# Design review: an antibody Fv against a bacterial thioredoxin family protein

The target is a thioredoxin family protein from bacteria.

Target sequence: MSSTWSCEAESAVKIQILGTGCAKCQKLAQVAEQAAGELGLAYEMEKVTDPMRMAQMGVMRTPALAVDGVVKLSGRVPEAAELKLLLGAPR

Starting Fv, numbered sequentially along each chain: VH: EVQLVQSGAEVKKPGESLKISCKGSGYTFTNQYIGWVRQMPGKGLEWMGDIWINISESYYSEKFKVQVTISADKSISTAYLQWSSLKASDTAMYYCARHKGGVIWGFAYWGQGTLVTVSS VL: DIVMTQTPLSLSVTPGQPASISCRSSQSLVEYYDYIWLHWYLQKPGQSPQLLIYEVSNRFEGVPDRFSGSGSGTDFTLKISRVEAEDVGVYYCMQQDEESSTFGQGTKVEIK

The predicted pose of the binder on its target:
């Protein structure tokens, strides 16, 4: 009856990978999934490839990663340890 | 309208530190990049790096990444270029520049330049 | 890192004659959604640089239509259909990619 009351929507993190879909973009997505998995996070991942959307978010250097609409890094693929800090930080 | 105003000319000795500034005005600055460009006397333009002010993330030319620090204070829309120990070869004009916005990433607005002279 | 090579390095032009400046990249510039982030700047004597052409072929605000840009892959060209006295200065191409930006070494244009 109330099993849906505590759904993961309150704890789900939205991860956006911004870029063209190139090798670095795919790697960033992989490292982000690894980091989120290691933290036990519920997450949703969106790939943002439209240049206009990237510009509206301020992203010139790709790949970039945003958490809940806030860009956290741009122009690099970090180690999973750094992403765990970014994903675990207050949003 | 849009203006990038740089700090004034500097005359320094080798080994001294220096921090020069670039302040943006006349535009609402969200999601802004400020680039730094060096021009040695009689030479061409060299991209040194840029900073995304909103997240304080700096990107460097390989040539310059161990020589300078690029930083910003977003509360006053100001970017900085900093040396911990100047060399005579750092004598140059330094420009800051920023893009216009949208998908136009070319440097549309330029500061007036800061002349840095390093000599004993 | 991508190297941008301009030719010629210096150009002396009779007023009213055309000029053409070449910019070659050390590797093909990435085209994405019809964008290639290759730009052209003019630095007039004693002035800060100014943007002329963005994304290969688009004239920036206030740039006269005698300036045009073209190119793809590794080869890009800036053309001035009829050089005027106010066009004197040094012209630079610049690429930007995911990691960095790079200027060409510049082409000085003078009036003969």
């Amino acid at each position: 009856m109330s099993s849906t009351w505590s759904c993961e929507a309150e704890s789900a993190v939205k991860i956006q990978i911004l870029g063209t879909g190139c090798a670095k973009c795919q790697k960033l997505a992989q490292v982000a999934e690894q980091a989120a998995g290691e933290l036990g996070l519920a997450y949703e991942m969106e790939k943002v490839t439209d240049p206009m959307r990237m510009a509206q978010m301020g992203v010139m250097r790709t790949p970039a990663l945003a958490v809940d609409g806030v860009v956290k890094l741009s122009g690099r693929v970090p180690e999973a340890a750094e992403l765990k800090l970014l994903l675990g930080a207050p949003r | 309208e849009v203006q990038l105003v740089q700090s004034g000319a500097e005359v320094k000795k080798p080994g001294e530190s220096l921090k020069i500034s670039c302040k943006g005005s006349g535009y609402t600055f969200t999601n802004q990049y400020i680039g730094w460009v060096r021009q040695m006397p009689g030479k061409g333009l060299e991209w040194m790096g840029d900073i995304w002010i909103n997240i304080s993330e700096s990107y460097y030319s390989e040539k310059f990444k161990v020589q300078v620090t690029i930083s910003a204070d977003k509360s006053i829309s100001t970017a900085y270029l900093q040396w911990s120990s100047l060399k005579a070869s750092d004598t140059a004009m330094y420009y800051c520049a920023r893009h216009k916005g949208g998908v136009i990433w070319g440097f549309a607005y330029w500061g007036q330049g800061t002349l840095v002279t390093v000599s004993s | 890192d991508i190297v941008m090579t301009q030719t010629p390095l210096s150009l002396s032009v009779t007023p009213g004659q055309p000029a053409s400046i070449s910019c070659r990249s050390s590797q093909s510039l990435v085209e994405y959604y019809d964008y290639i982030w290759l730009h052209w700047y003019l630095q007039k004597p004693g002035q800060s640089p100014q943007l002329l052409i963005y994304e290969v072929s688009n004239r920036f605000e206030g740039v006269p239509d005698r300036f045009s840009g073209s190119g793809s892959g590794t080869d890009f060209t800036l053309k001035i259909s009829r050089v005027e006295a106010e066009d004197v200065g040094v012209y630079y191409c610049m690429q930007q990619d995911e990691e960095s930006s790079t200027f060409g070494q510049g082409t000085k244009v003078e009036i003969k």

All structures and outcomes here, however believable, are computed predictions rather than measurements.

## Polar contacts from CDR-H2, CDR-H1 and CDR-L3

Heavy-chain E57->Y scores below the starting design, which remains the incumbent. In CDR-H2, the glutamate rests on target L73, hydrogen-bonds to the backbone of target S74 and forms a salt bridge with target R76. Tyrosine only lies against that arginine, and heavy-chain I55 loses contact with target V71. A neutral ring is probably a poor substitute for a carboxylate that serves both a backbone group and a positive charge.

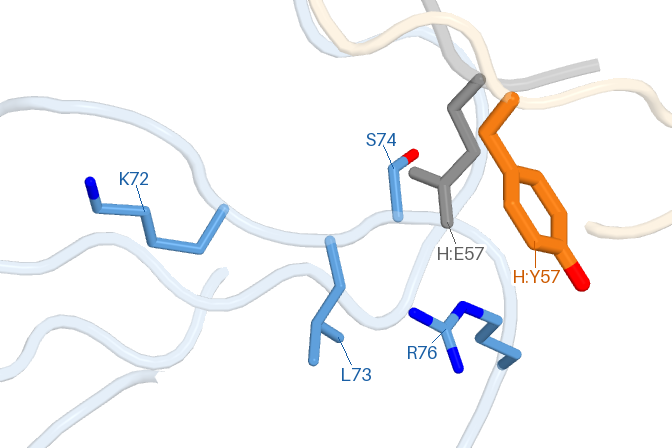
Heavy-chain E57->Y beside target K72, L73, S74 and R76, with the old side chain in gray, the new one in orange and target residues in blue. Each close-up shows one of several predicted models, with close polar atoms joined by dashes; the description keeps to bonds found in a majority of the models.

Heavy-chain Y33->F scores far below the incumbent. This CDR-H1 tyrosine sits against target M60 and hydrogen-bonds to the backbone of target G58 and M60. The variant cannot be placed reliably on the target, so its contacts are unknown. Since phenylalanine lacks only the hydroxyl, those hydrogen bonds are the likely loss.

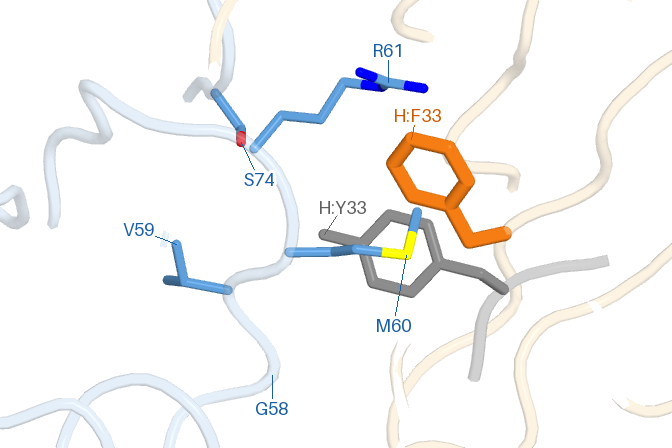
Heavy-chain Y33->F with target G58, V59, M60, R61 and S74.

With light-chain E98->Q, the design scores above the incumbent and takes its place. The CDR-L3 glutamate simply touches target T62, whereas glutamine hydrogen-bonds to it. An amide can donate as well as accept hydrogen bonds and costs less to shield from water, which may suit this target loop.

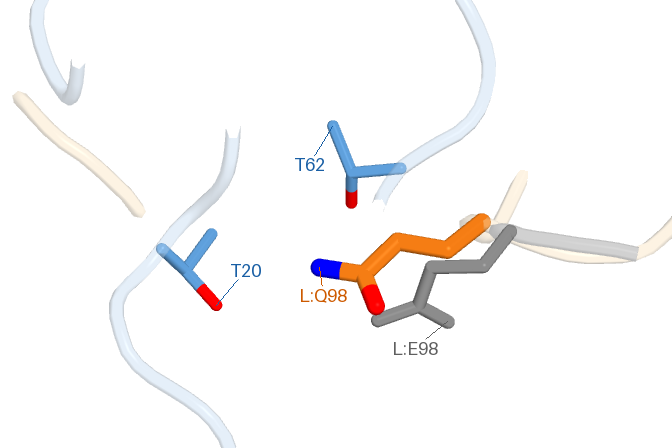
Light-chain E98->Q near target T20 and T62.

## CDR-H3 and the surroundings of target M60

Heavy-chain W105->F scores about level with the incumbent and is not adopted. The smaller CDR-H3 ring keeps target A55 and M60 but no longer reaches V59. Light-chain W37 gains contact with target M60, while light-chain Y32 and Y33 lose contacts around target T49 and P51. Either aromatic side chain seems adequate here.

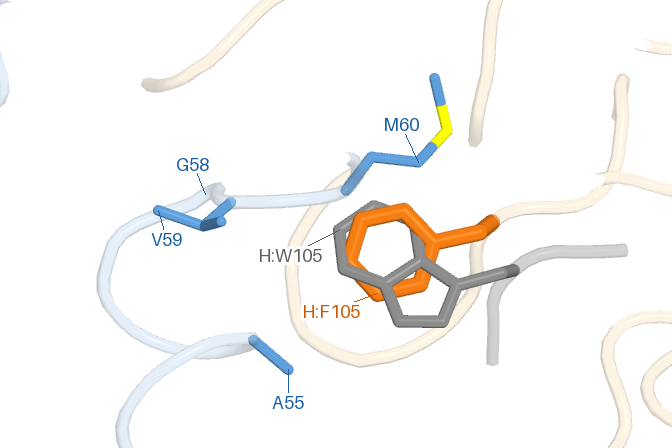
Heavy-chain W105->F against target A55, G58, V59 and M60.

The variant heavy-chain W52->T + heavy-chain H99->W + light-chain Y33->T scores far below the incumbent. Heavy-chain W52 spans target G58, V59, V71 and S74, while threonine only grazes S74. In CDR-L1, light-chain Y33 gives up a hydrogen bond to target T49 and packing along T49 to P51, leaving faint contact with P51. Tryptophan at heavy-chain 99 does add packing on target A55 and G58 to M60. Losing the two aromatic surfaces plausibly outweighs that gain, but the edits cannot be judged separately.

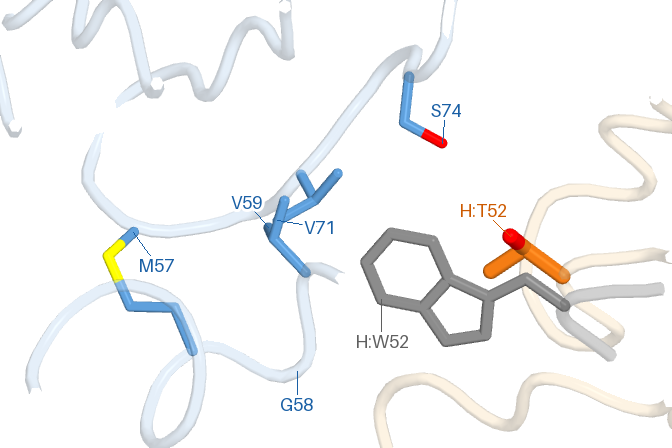
Heavy-chain W52->T with target M57, G58, V59, V71 and S74.

Heavy-chain H99->R scores far above the incumbent and is carried forward. Histidine hardly reaches target M60, whereas the longer arginine lies against it. Light-chain Y33 also gains packing on target M54 and A55 and a hydrogen bond to the backbone of target V59. Meanwhile, light-chain Y32 loses contacts with target T20 and T49, and heavy-chain Y59 stops packing against target S74. The arginine sits close to target R61, a normally unfavorable pairing of like charges, so the benefit may come from its packing and the rearranged CDR-L1 contacts.

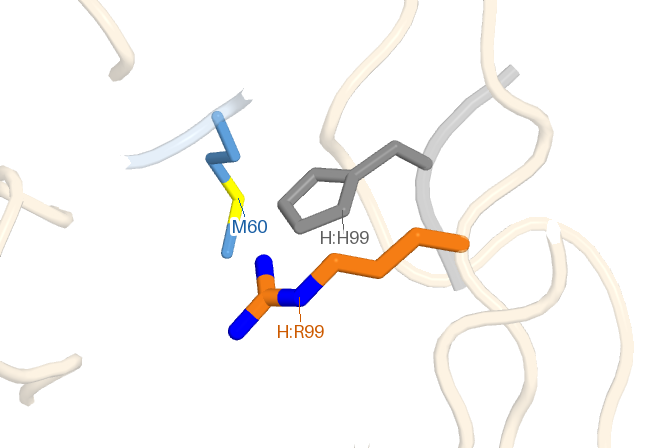
Heavy-chain H99->R next to target M60.

Together, heavy-chain W105->F + heavy-chain G106->A + light-chain Y35->K score above the incumbent, and all three are kept. The phenylalanine covers target A55, V59 and M60, as tryptophan does, and adds G58. Heavy-chain V103 gains target A55, while heavy-chain R99 loses its packing against target M60. Neither of the other edited positions holds a steady target contact before or after. Alanine might stiffen CDR-H3, but no edit can take the credit, particularly as the phenylalanine alone makes little difference in the earlier background.

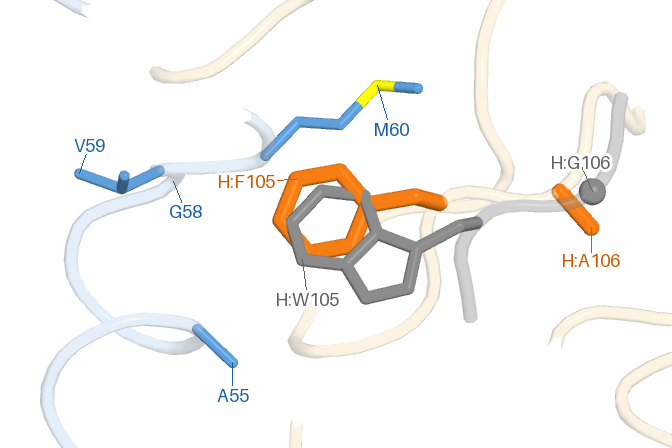
Heavy-chain W105->F + G106->A with target A55, G58, V59 and M60.

## CDR-H2 and the loops facing the target helix

Heavy-chain I55->L + heavy-chain Y59->V + light-chain Y33->T scores far below the new incumbent. Leucine preserves the packing along target V71, K72 and L73. Valine still meets target R61 but drops the hydrogen bond to the backbone of target S74. Threonine reaches only target P51 and M52, whereas light-chain Y33 covers target P51, M54, A55 and V59 and bonds to the V59 backbone. That is the largest visible loss, though the other edits may contribute.

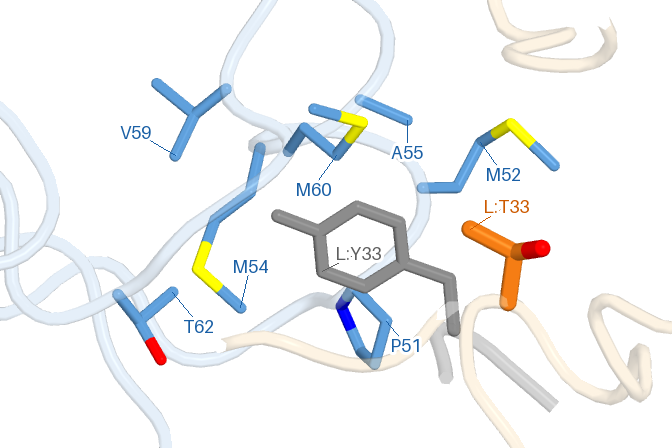
Light-chain Y33->T among target P51, M52, M54, A55 and V59.

Combining heavy-chain W52->R + heavy-chain V103->R + light-chain K35->F puts the score far below the incumbent's. Arginine at heavy-chain 52 hydrogen-bonds to the backbone of target M57 and G58 but gives up packing on target V59 and S74. At heavy-chain 103, contact shifts from target A55 and Q56 to M52 and A55. Light-chain 35 still has no lasting contact. One possible reading is that the new hydrogen bonds cannot repay the cost of placing charges against largely nonpolar surfaces.

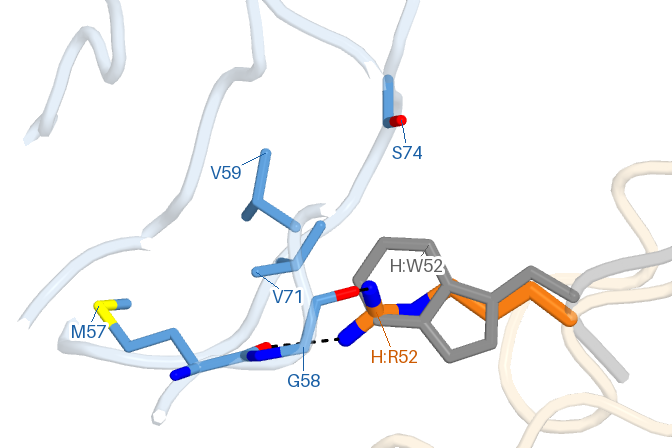
Heavy-chain W52->R with target M57, G58, V59, V71 and S74.

Heavy-chain G102->Y scores below the incumbent. The CDR-H3 glycine just brushes target A55, and tyrosine settles onto both A55 and Q56. In exchange, heavy-chain V103 loses target A55 and heavy-chain F105 loses target G58. The ring may displace its neighbors, or the loop may need glycine's backbone freedom.

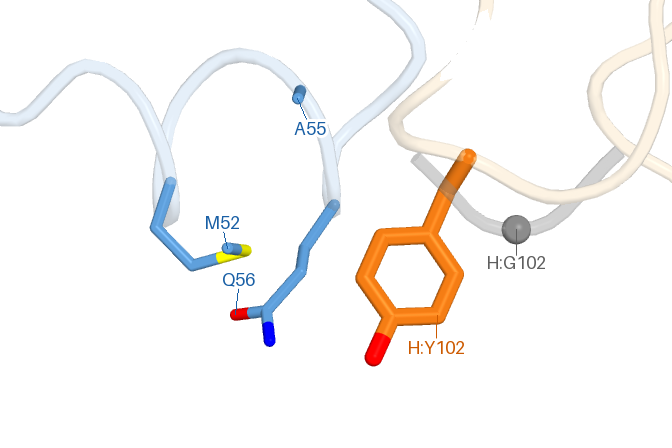
Heavy-chain G102->Y beside target M52, A55 and Q56.

## The target's M60 loop and neighboring strand

Light-chain D34->G + Q96->N + Q98->E scores below the incumbent. The glycine gives up a marginal contact with target P51, and light-chain 96 stays at the fringe of target M60. At light-chain 98, glutamine hydrogen-bonds to the backbone of target M60 and T62. Glutamate loses those backbone bonds, although it bonds to T62 in another way and keeps the contacts with target R61. This agrees with the earlier preference for the amide, without isolating it.

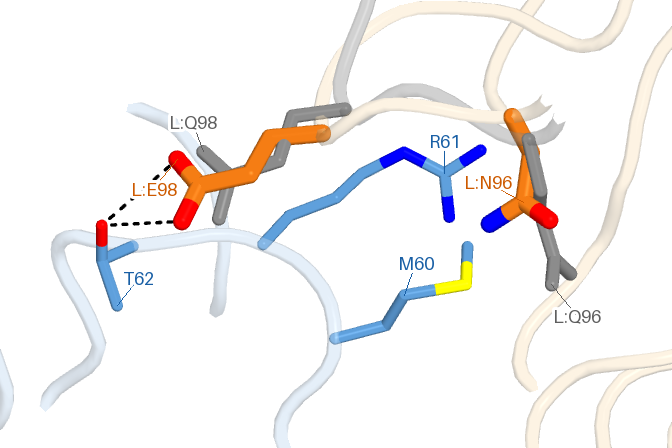
Light-chain Q98->E + Q96->N with target M60, R61 and T62.

On its own, heavy-chain I55->D scores far below the incumbent. Isoleucine lies along V71, K72 and L73 of the target strand. Aspartate keeps only L73 and adds a hydrogen bond to the backbone of target S74. Contacts also appear elsewhere, including a bond from heavy-chain Y59 to the backbone of target G75. These apparently cannot make up for replacing hydrophobic cover with a charge, especially one near heavy-chain E57.

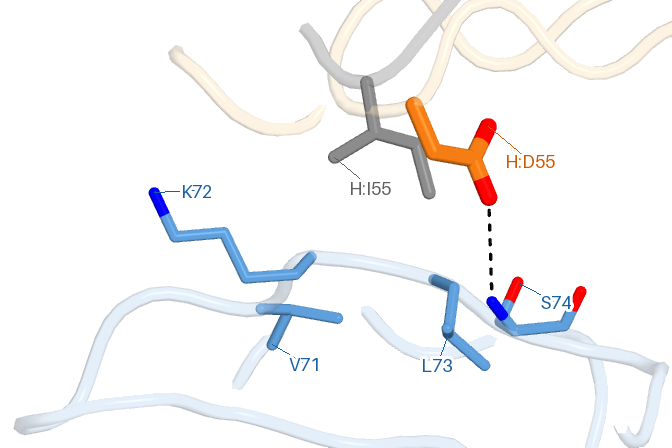
Heavy-chain I55->D along target V71, K72, L73 and S74.

The variant with heavy-chain Y33->S scores below the incumbent. Serine makes no stable contact, so the bonds to the backbone of target G58 and M60 disappear along with the ring's packing. Heavy-chain N31 also leaves target G58, while heavy-chain R99 returns to target M60, close to R61. Serine's penalty is milder than phenylalanine's, but against a different incumbent, so the two cannot be ranked directly. Both suggest that this site needs a hydroxyl held at tyrosine's reach.

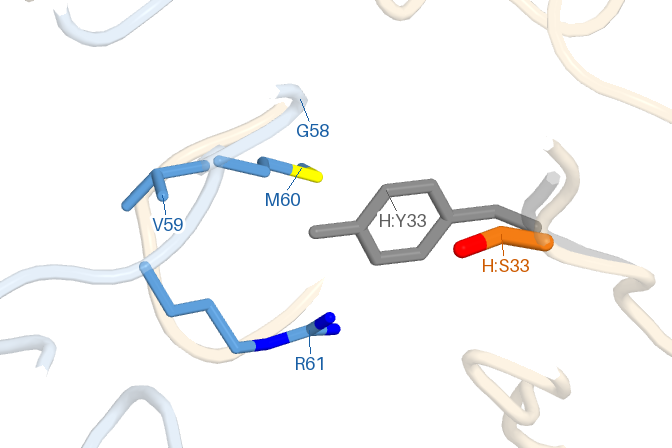
Heavy-chain Y33->S facing target G58, V59, M60 and R61.

Heavy-chain E57->D + heavy-chain Y59->F + light-chain Y33->R scores far below the incumbent. Aspartate retains the salt bridge to target R76 and the bond to the target S74 backbone, but loses L73. Phenylalanine rests on target R61 and G75 without tyrosine's bond to S74. The arginine abandons the patch that light-chain Y33 covers and only skims target D50, and light-chain Q98 loses its backbone bond to target R61. Removal of the light-chain tyrosine is again a likely cause, though not a proven one.

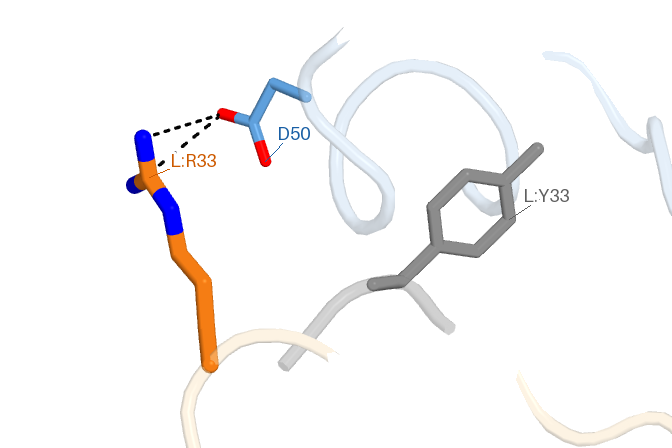
Light-chain Y33->R near target D50, with the old binder superimposed on the new pose.

Heavy-chain Y59->Q scores roughly even with the incumbent, which stays. Glutamine keeps the packing against target R61 and loses the hydrogen bond to the backbone of target S74. That bond therefore looks dispensable, and its loss alone is unlikely to explain the large drops in the combined variants that edit this position.

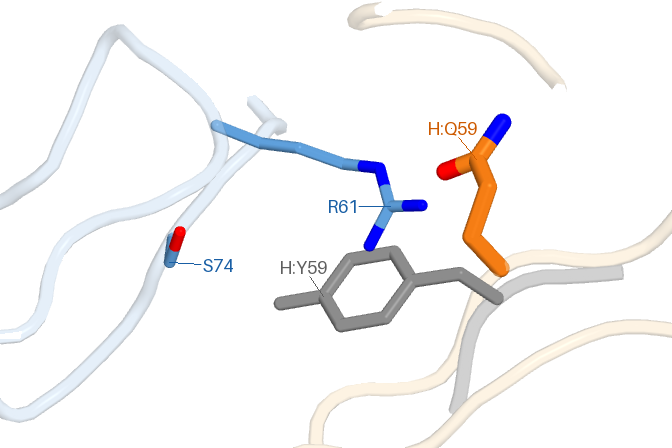
Heavy-chain Y59->Q with target R61 and S74.

## The interface as a whole

The best design overall carries heavy-chain H99->R + W105->F + G106->A and light-chain Y35->K + E98->Q. It scores far above the start, and its interface is predicted with confidence.

Final Fv: VH: EVQLVQSGAEVKKPGESLKISCKGSGYTFTNQYIGWVRQMPGKGLEWMGDIWINISESYYSEKFKVQVTISADKSISTAYLQWSSLKASDTAMYYCARRKGGVIFAFAYWGQGTLVTVSS VL: DIVMTQTPLSLSVTPGQPASISCRSSQSLVEYYDKIWLHWYLQKPGQSPQLLIYEVSNRFEGVPDRFSGSGSGTDFTLKISRVEAEDVGVYYCMQQDQESSTFGQGTKVEIK

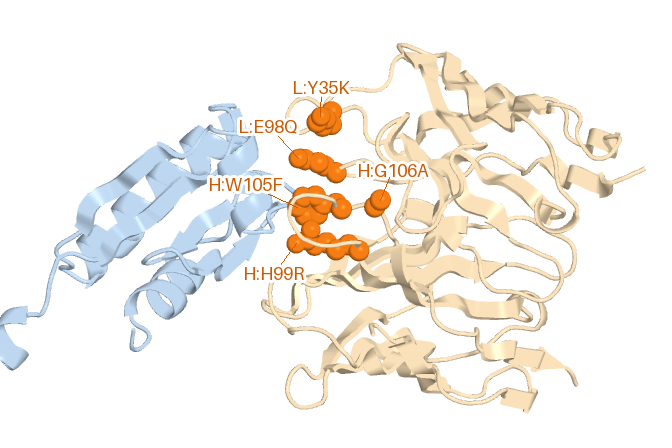
The final complex, with the target in pale blue, the binder in pale orange and the side chains that differ from the start as orange spheres.

The predictions favor a binder that surrounds the target's G58 to T62 loop with aromatic rings and hydrogen-bonds to its backbone. Single edits support tyrosine at heavy-chain 33, glutamine over glutamate at light-chain 98, and arginine over histidine at heavy-chain 99, although contacts only partly explain the arginine. Heavy-chain 105 accepts phenylalanine or tryptophan. Heavy-chain D50 pairs with target R61 but is untested.

Along the target strand, the predictions favor a hydrophobic side chain at heavy-chain 55 and an acid at heavy-chain 57, facing target R76. Heavy-chain W52 and light-chain Y33 also look worth keeping: every variant that replaces either scores far below its incumbent, though always alongside other edits. Heavy-chain 59 is more forgiving and tolerates glutamine.

The edits to avoid, on these predictions, are those that remove the heavy-chain Y33 hydroxyl, put an acid at heavy-chain 55, add bulk at heavy-chain G102, or trade the broad rings of heavy-chain W52 and light-chain Y33 for small or charged side chains.